The target is a sulfurtransferase TusA family protein from Pseudomonadota.

Target sequence: MPEEKIVDARDTFCPGPLMELISFMKRAEIGDQLELLSTDEGSANDVPEWISKVGHELVSNEKIDDVWHIKVRKAK

Starting binder, a nanobody numbered sequentially along its chain: QVQLVESGGGLVQVGGSLRLSCVVSGSVSDFDYVGWYRQAPGKRREMVADIFSGGRIYYAGSVKGRFTISRDNAKKTSYLQMNNVKPEDTGVYYCRLIDEDIYWGQGTQVTVSS

Folding the sequences together gives this model.
Amino acid sequence: MPEEKIVDARDTFCPGPLMELISFMKRAEIGDQLELLSTDEGSANDVPEWISKVGHELVSNEKIDDVWHIKVRKAK
Amino acid sequence: QVQLVESGGGLVQVGGSLRLSCVVSGSVSDFDYVGWYRQAPGKRREMVADIFSGGRIYYAGSVKGRFTISRDNAKKTSYLQMNNVKPEDTGVYYCRLIDEDIYWGQGTQVTVSS
Repeated sequence: MPEEKIVDARDTFCPGPLMELISFMKRAEIGDQLELLSTDEGSANDVPEWISKVGHELVSNEKIDDVWHIKVRKAK
Repeated sequence: QVQLVESGGGLVQVGGSLRLSCVVSGSVSDFDYVGWYRQAPGKRREMVADIFSGGRIYYAGSVKGRFTISRDNAKKTSYLQMNNVKPEDTGVYYCRLIDEDIYWGQGTQVTVSS
């Protein structure tokens, strides 16, 4: 079964959230999901752009109670 | 292999200027995510300036208004213009590229003397 992990980057600001996500992505297996939690508005643009560029999957990108919840799946 | 080579470091007087360059070689998809970081003796590496999605530029508060990051995509080169330098700017400056992974240069020493 694919694993799901939370990448809590709410205590960082740009470019920290994307860099943390990349670090977790390197350790993930293909099919795993990561959910980035960020209070940085830049993450809502940076993460989907990087995910698309590399060829991973953007599962969802939602702002809930001033926190961005960005779910991605490792595809490569 | 992707390699990042910094240059332009050295000794600079307080209030002076210095320009750092970082040349990227190897196979990279694009040159959109470049940044400069620094590490002072006994401290953690910290962000100085960064270019991100859509050309957005971030600066550490301690350098805002004094340092300027720029890039030349045709030359695969990023620059850090350091003006009005202070003693606290002393450290090893590293360039960083985000492509598929996070790539770092080996660093260039900047020493600010009074």

Every structure, gain, loss and tie described here is a computed estimate rather than a measurement.

## Candidate 1

Q: Is Y58->S, in the binder's CDR2, predicted to be affinity-enhancing, affinity-reducing or neutral?

A: Affinity-reducing. Y58 rests against target C14, and serine may be too short to reach it. The candidate cannot be placed reliably on the target, so this is only an inference. The starting design remains the incumbent.

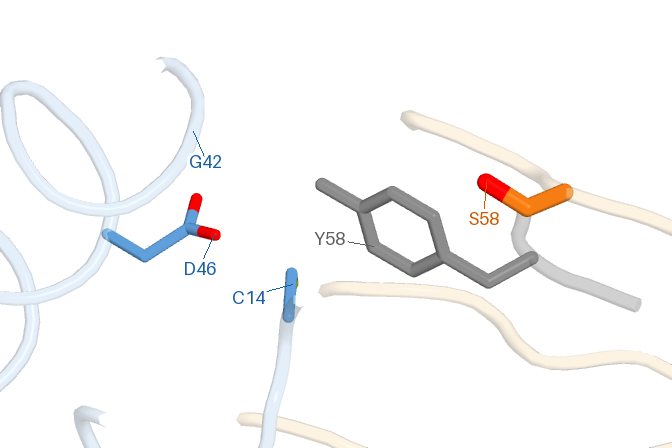
Y58->S is shown near target C14, G42 and D46, with the old side chain gray, the new one orange and target residues blue. Each close-up shows one of several predicted models, with close polar atoms joined by dashes; the description keeps to bonds found in a majority of the models.

## Candidate 2

Q: Does S53->G/I102->R, spanning CDR2 and CDR3, weaken the modelled interaction?

A: Yes, severely, and both mutations are dropped. In the incumbent, S53 touches target D46 and hydrogen-bonds to E49, while I102 lies against target M19 and I22. Charged arginine may suit that nonpolar patch poorly, but the new pose is uncertain and neither mutation is tested alone.

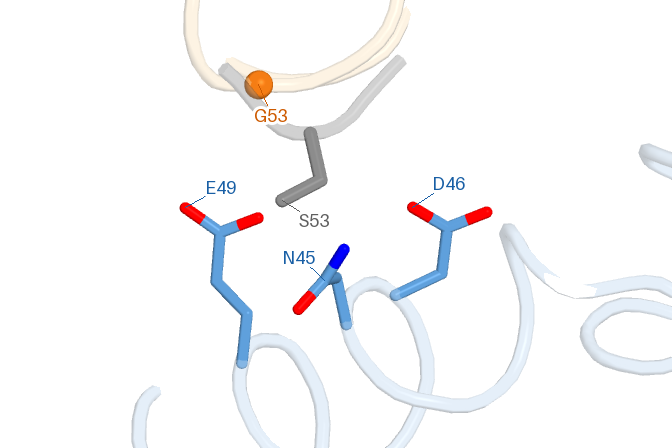
S53->G is shown near target N45, D46 and E49, with the candidate laid onto the incumbent's pose.

## Candidate 3

Q: How does Y33->T, in CDR1, stack up against the incumbent on predicted binding?

A: Roughly level, so Y33 stays. Tyrosine contacts target L18 and hydrogen-bonds to E49, whereas threonine only grazes target K53. Gains elsewhere may compensate, including a salt bridge from binder R56 to target E49.

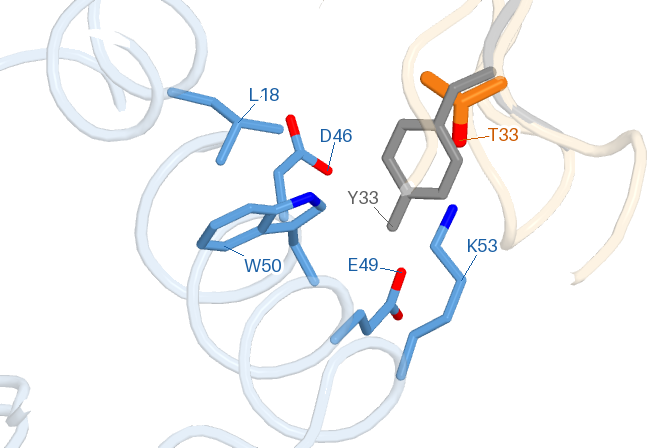
Y33->T is shown with target L18, D46, E49, W50 and K53.

## Candidate 4

Q: Would F52->Y, in CDR2, be expected to compromise the binder's hold?

A: Unlikely; the predicted hold stays about the same, and F52 is retained. Both rings meet target C14, P15, L18 and D46, so the added hydroxyl appears to matter little.

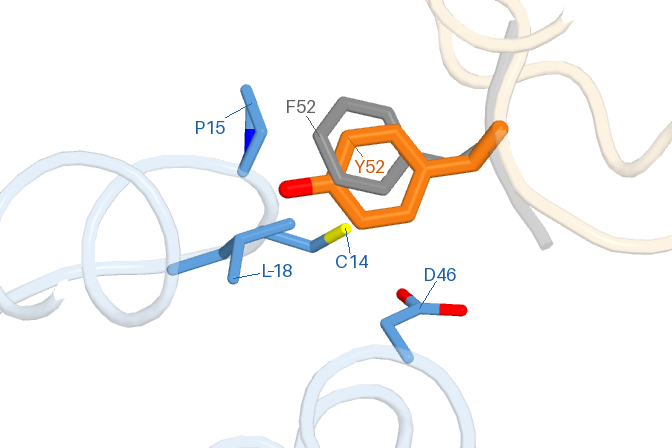
F52->Y is shown with target C14, P15, L18 and D46.

## Candidate 5

Q: If we make R56->Q/I102->Y, in CDR2 and CDR3, do we lose predicted affinity?

A: Yes, it falls sharply, and the incumbent stands. Neutral glutamine cannot reproduce the salt bridge from R56 to target D46, and tyrosine may be too bulky where I102 meets target M19 and I22. No dependable pose emerges to check either explanation.

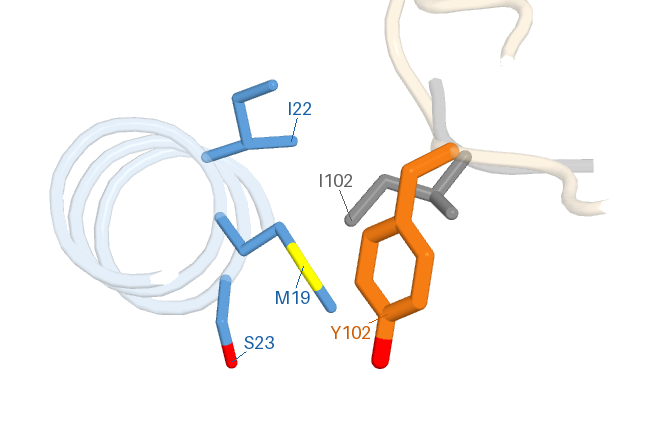
I102->Y is shown with target M19, I22 and S23.

## Candidate 6

Q: Any computed binding benefit from R96->M/E100->P, both in CDR3?

A: None. The pair is a predicted liability and is discarded. Methionine preserves arginine's contact with target M19. Where E100 only brushed the surface, proline meets target V54 and makes a backbone hydrogen bond with W50. The cost may lie in CDR1, where D30 loses its salt bridge to target K53 and Y33 lets go of target E49.

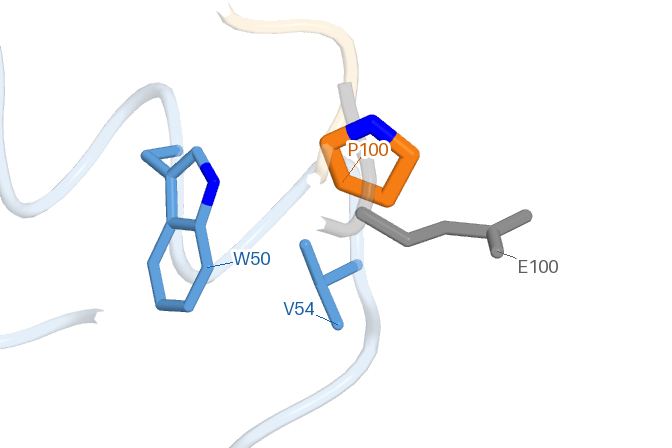
E100->P is shown with target W50 and V54.

## Candidate 7

Q: Should S29->L/Y33->F, both in CDR1, be classed as enhancing, reducing or neutral for predicted affinity?

A: Enhancing, and this becomes the incumbent. Leucine reaches target K53, where serine had no lasting contact. Phenylalanine gives up tyrosine's hydrogen bond to target E49 but still lies against L18 and E49, and adds W50. More nonpolar packing plausibly helps, as may new hydrogen bonds from binder S53 to target D46, though neither mutation can take sole credit.

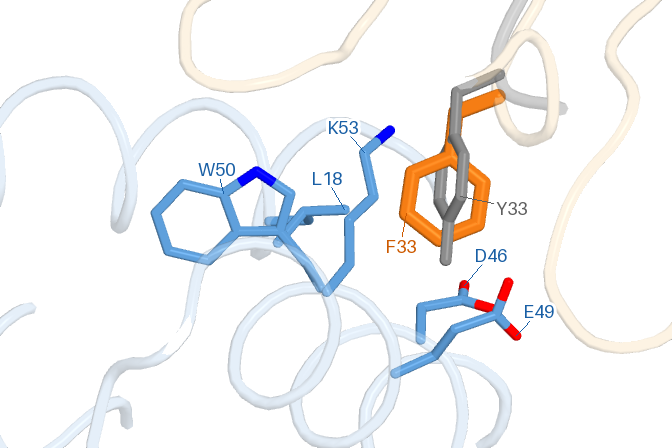
Y33->F is shown with target L18, D46, E49, W50 and K53.

## Candidate 8

Q: Does L29->I/R56->K, in CDR1 and CDR2, weaken the predicted interaction?

A: No, it is essentially unaffected, and the incumbent is kept. Isoleucine touches target K53 as leucine does. The new lysine loses arginine's salt bridge to target D46, which suggests that the bridge itself is dispensable, at least while a positive charge remains.

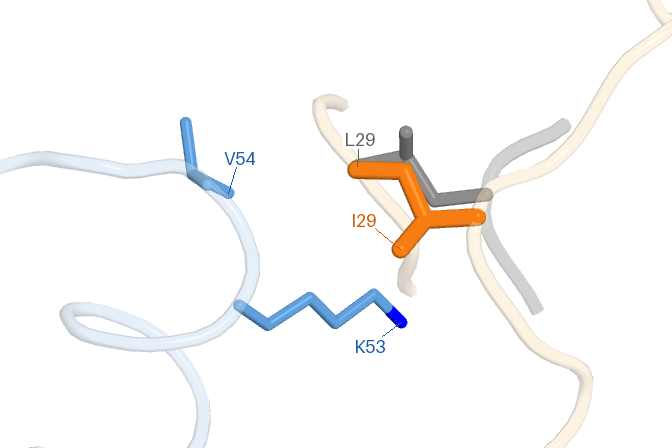
L29->I is shown with target K53 and V54.

## Candidate 9

Q: Where does F52->Y/R56->N, both in CDR2, stand against the incumbent on modelled binding?

A: Behind it, so neither is adopted. Tyrosine keeps the contacts with target C14, P15 and D46, but asparagine loses the salt bridge to D46. Since F52->Y alone was neutral earlier, suspicion falls on position 56. Unlike lysine, asparagine removes the positive charge near this acidic part of the target.

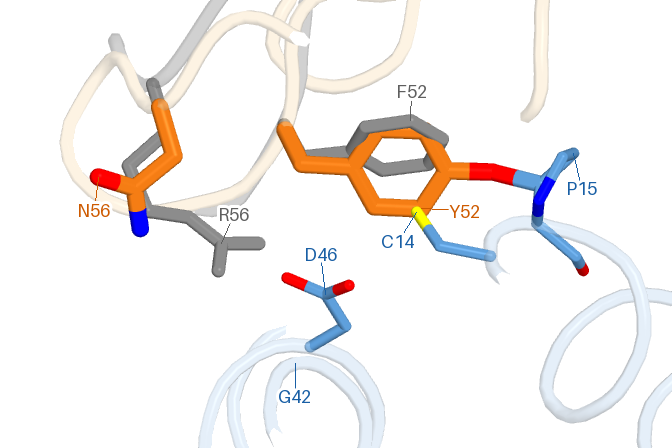
F52->Y/R56->N is shown with target C14, P15, G42 and D46.

## Candidate 10

Q: Is D50->I/S53->K, both in CDR2, expected to compromise the hold on the target?

A: Yes, it likely does, and the pair is set aside. Isoleucine sits more fully against target P15 than aspartate did. However, binder S53 hydrogen-bonds to target N45, D46 and E49, and the lysine replacing it finds no stable partner. Its charge looks suitable, but it may be too long for the site.

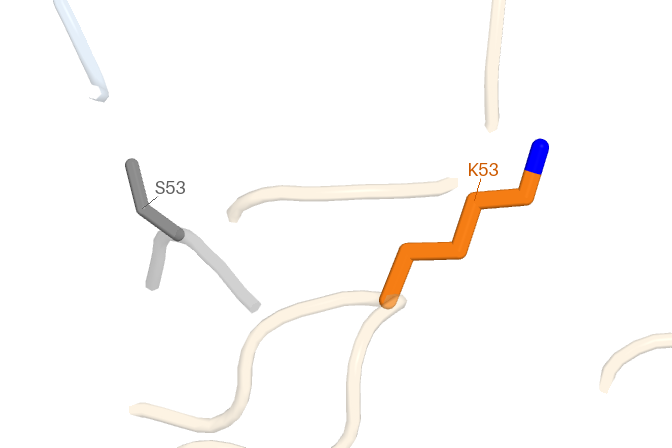
S53->K is shown with the old binder laid onto the new pose and no target residue near enough to draw.

## Candidate 11

Q: If we make L29->N/D101->K, in CDR1 and CDR3, do we lose computed affinity?

A: Yes, it falls, leaving the incumbent in place. Asparagine loses leucine's contact with target K53. Reversing the charge at binder position 101 removes a salt bridge to target K26, and the new lysine merely skims target I22. Either loss could explain the result.

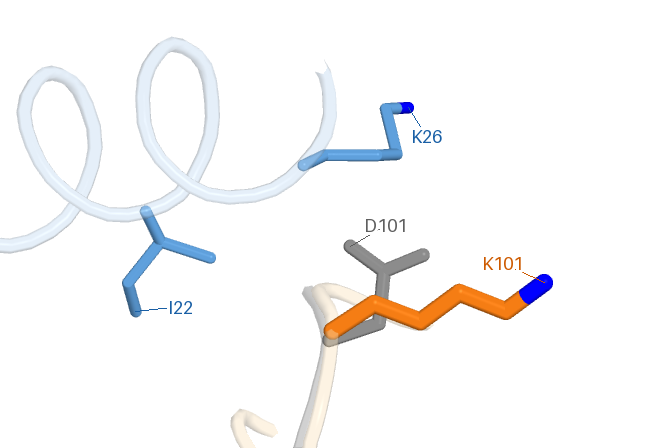
D101->K is shown with target I22 and K26.

## Candidate 12

Q: Any predicted binding benefit from D30->S/G54->L, in CDR1 and CDR2?

A: No benefit, no harm, and no change of incumbent. Serine replaces the salt bridge to target K53 with a hydrogen bond. L54 makes a backbone hydrogen bond with target E49, which glycine hardly touched, while binder S53 loses its own bond to E49. These trades appear to cancel.

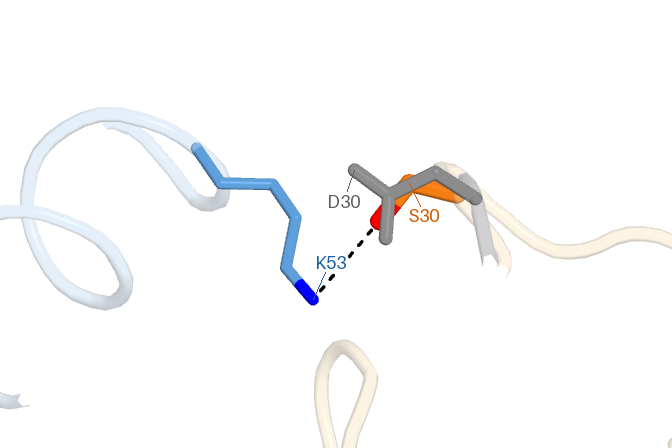
D30->S is shown with target K53.

## Candidate 13

Q: Is D101->L/I102->M, both in CDR3, modelled as affinity-enhancing, affinity-reducing or neutral?

A: Affinity-reducing, so it is not carried forward. Leucine still lies against target K26 but cannot pair with its charge. Methionine keeps isoleucine's contact with target M19 and loses I22. Together with candidate 11, this suggests that an acid opposite K26 is useful, although neither case isolates it.

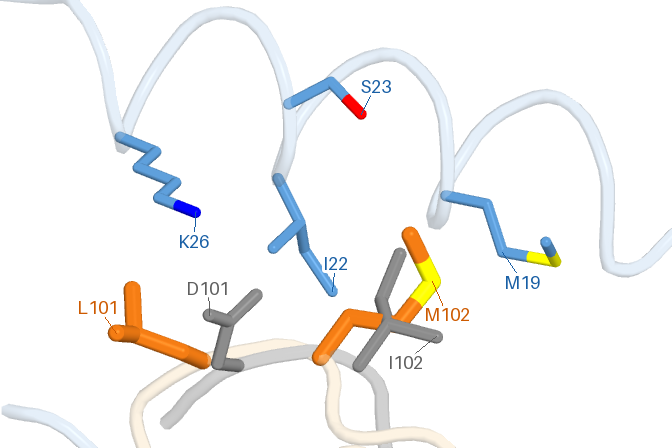
D101->L/I102->M is shown with target M19, I22, S23 and K26.

## Candidate 14

Q: Does F52->N/I102->V, in CDR2 and CDR3, weaken the computed interaction?

A: No, it tightens, giving a new incumbent. Asparagine keeps the contacts with target C14 and D46 but releases P15, which binder D50 and I98 now meet. Valine still covers target M19 and I22. Smaller side chains may let neighbouring residues settle closer, but the two contributions cannot be separated.

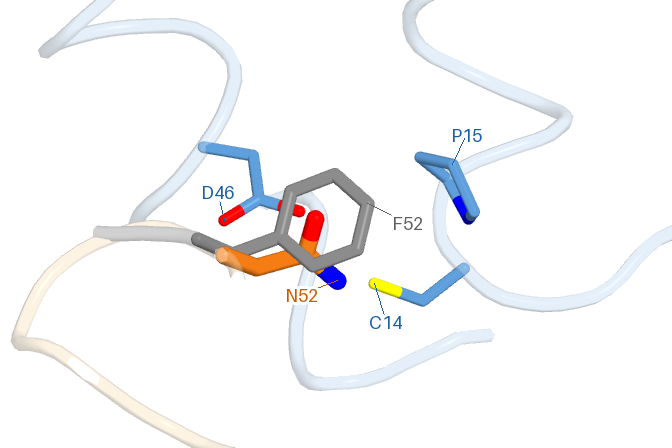
F52->N is shown with target C14, P15 and D46.

## Candidate 15

Q: How does F33->I/R56->A, in CDR1 and CDR2, compare with the incumbent on predicted binding?

A: Far behind it, and both are rejected. Isoleucine touches target D46 but misses L18 and E49, which the ring reached. Alanine gives up arginine's charge, its salt bridge to target D46 and its hydrogen bond to the G42 backbone. Threonine was tolerated at binder position 33 earlier, so losing the ring may not be the whole explanation.

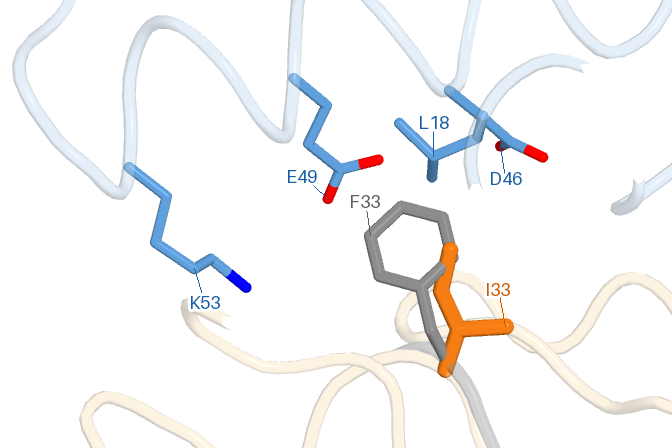
F33->I is shown with target L18, D46, E49 and K53.

## Candidate 16

Q: Would F31->L/S53->G, in CDR1 and CDR2, be expected to loosen the binder's hold?

A: Unlikely; the modelled hold is about the same, and the incumbent stays. Neither side chain at binder position 31 steadily engages the target. Glycine loses serine's hydrogen bonds to target D46, and the contacts do not clearly explain why this is tolerated. In hindsight, I102->R looks the likelier problem in candidate 2.

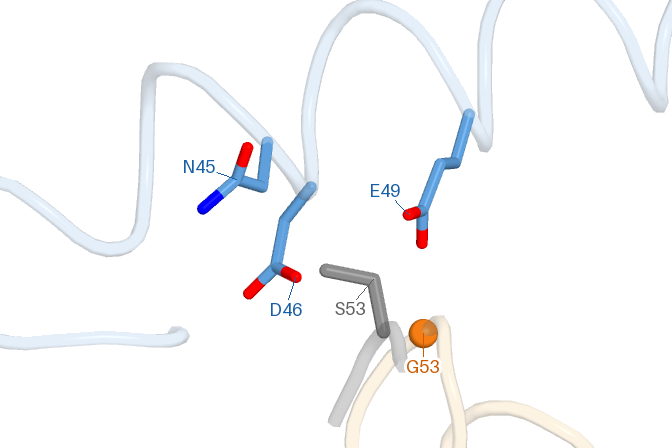
S53->G is shown with target N45, D46 and E49.

## Candidate 17

Q: If we make N52->L, in CDR2, do we lose predicted affinity?

A: No, we gain it, and L52 joins the incumbent. Leucine keeps the contact with target C14 and exchanges D46 for P15. The gain belongs to this single mutation, probably because an aliphatic side chain suits the nonpolar cysteine and proline better than an amide does.

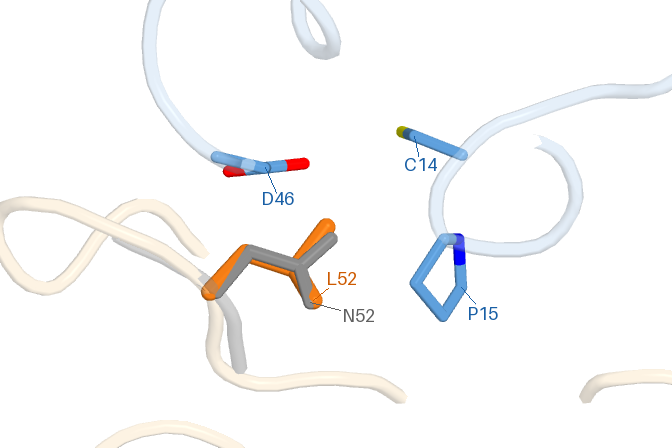
N52->L is shown with target C14, P15 and D46.

## Candidate 18

Q: Any modelled binding benefit from F31->L/Y58->E, in CDR1 and CDR2?

A: Yes, a predicted benefit, and both are kept. Binder position 31 still has no lasting target contact, and glutamate rests against target C14 as tyrosine did. Glutamate may supply reach that serine lacked in candidate 1, but the contacts do not explain the gain over the incumbent.

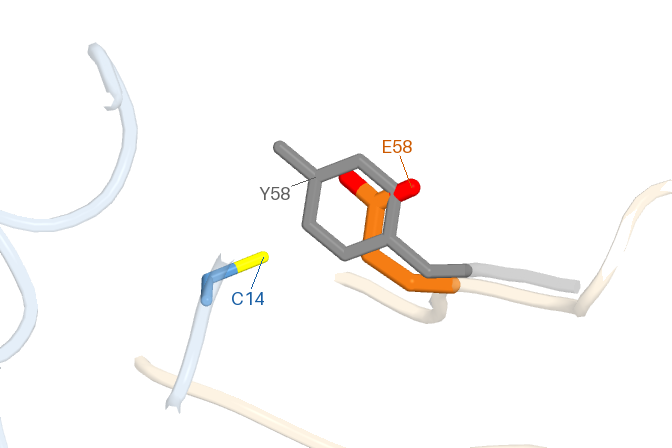
Y58->E is shown with target C14.

## What the predictions favor

The best design overall carries S29->L/F31->L/Y33->F/F52->L/Y58->E/I102->V and is predicted to bind far better than the start, with a confidently modelled interface.

Final sequence: QVQLVESGGGLVQVGGSLRLSCVVSGSVLDLDFVGWYRQAPGKRREMVADILSGGRIEYAGSVKGRFTISRDNAKKTSYLQMNNVKPEDTGVYYCRLIDEDVYWGQGTQVTVSS

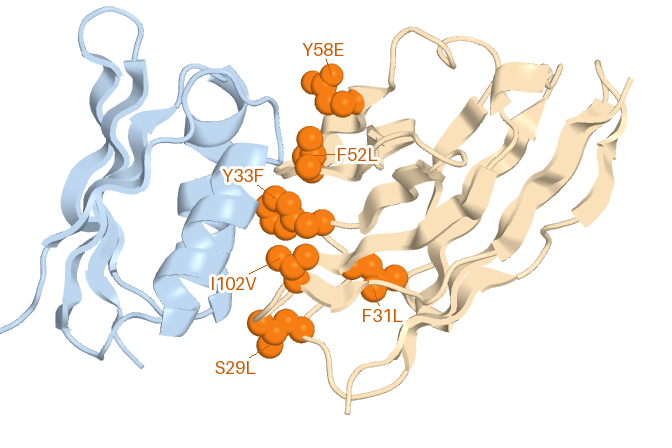
The whole final complex is shown with the target pale blue, the binder pale orange and side chains that differ from the start as orange spheres.

The predictions favor modestly sized hydrophobic side chains over the target's nonpolar surface: binder L52 on the C14 and P15 loop, and binder V102 on helical M19 and I22. Binder F33 and the never-mutated I98 both cover target L18. Binder position 58 seems to need enough length to reach target C14, but not a ring.

Around this patch, they favor complementary charges, with a basic residue at binder position 56 near target D46 and an acid at 101 opposite target K26. Target K53 receives packing from binder L29 and salt bridges from D30 and D99, although serine is tolerated at 30. Binder position 53 appears best kept small, with serine supplying hydrogen bonds to target D46.

Designs fare worse with arginine, tyrosine or methionine at binder position 102, an uncharged residue at 56, lysine or leucine at 101, lysine at 53, or serine at 58. Only the last is tested alone, so the others are tentative choices to avoid.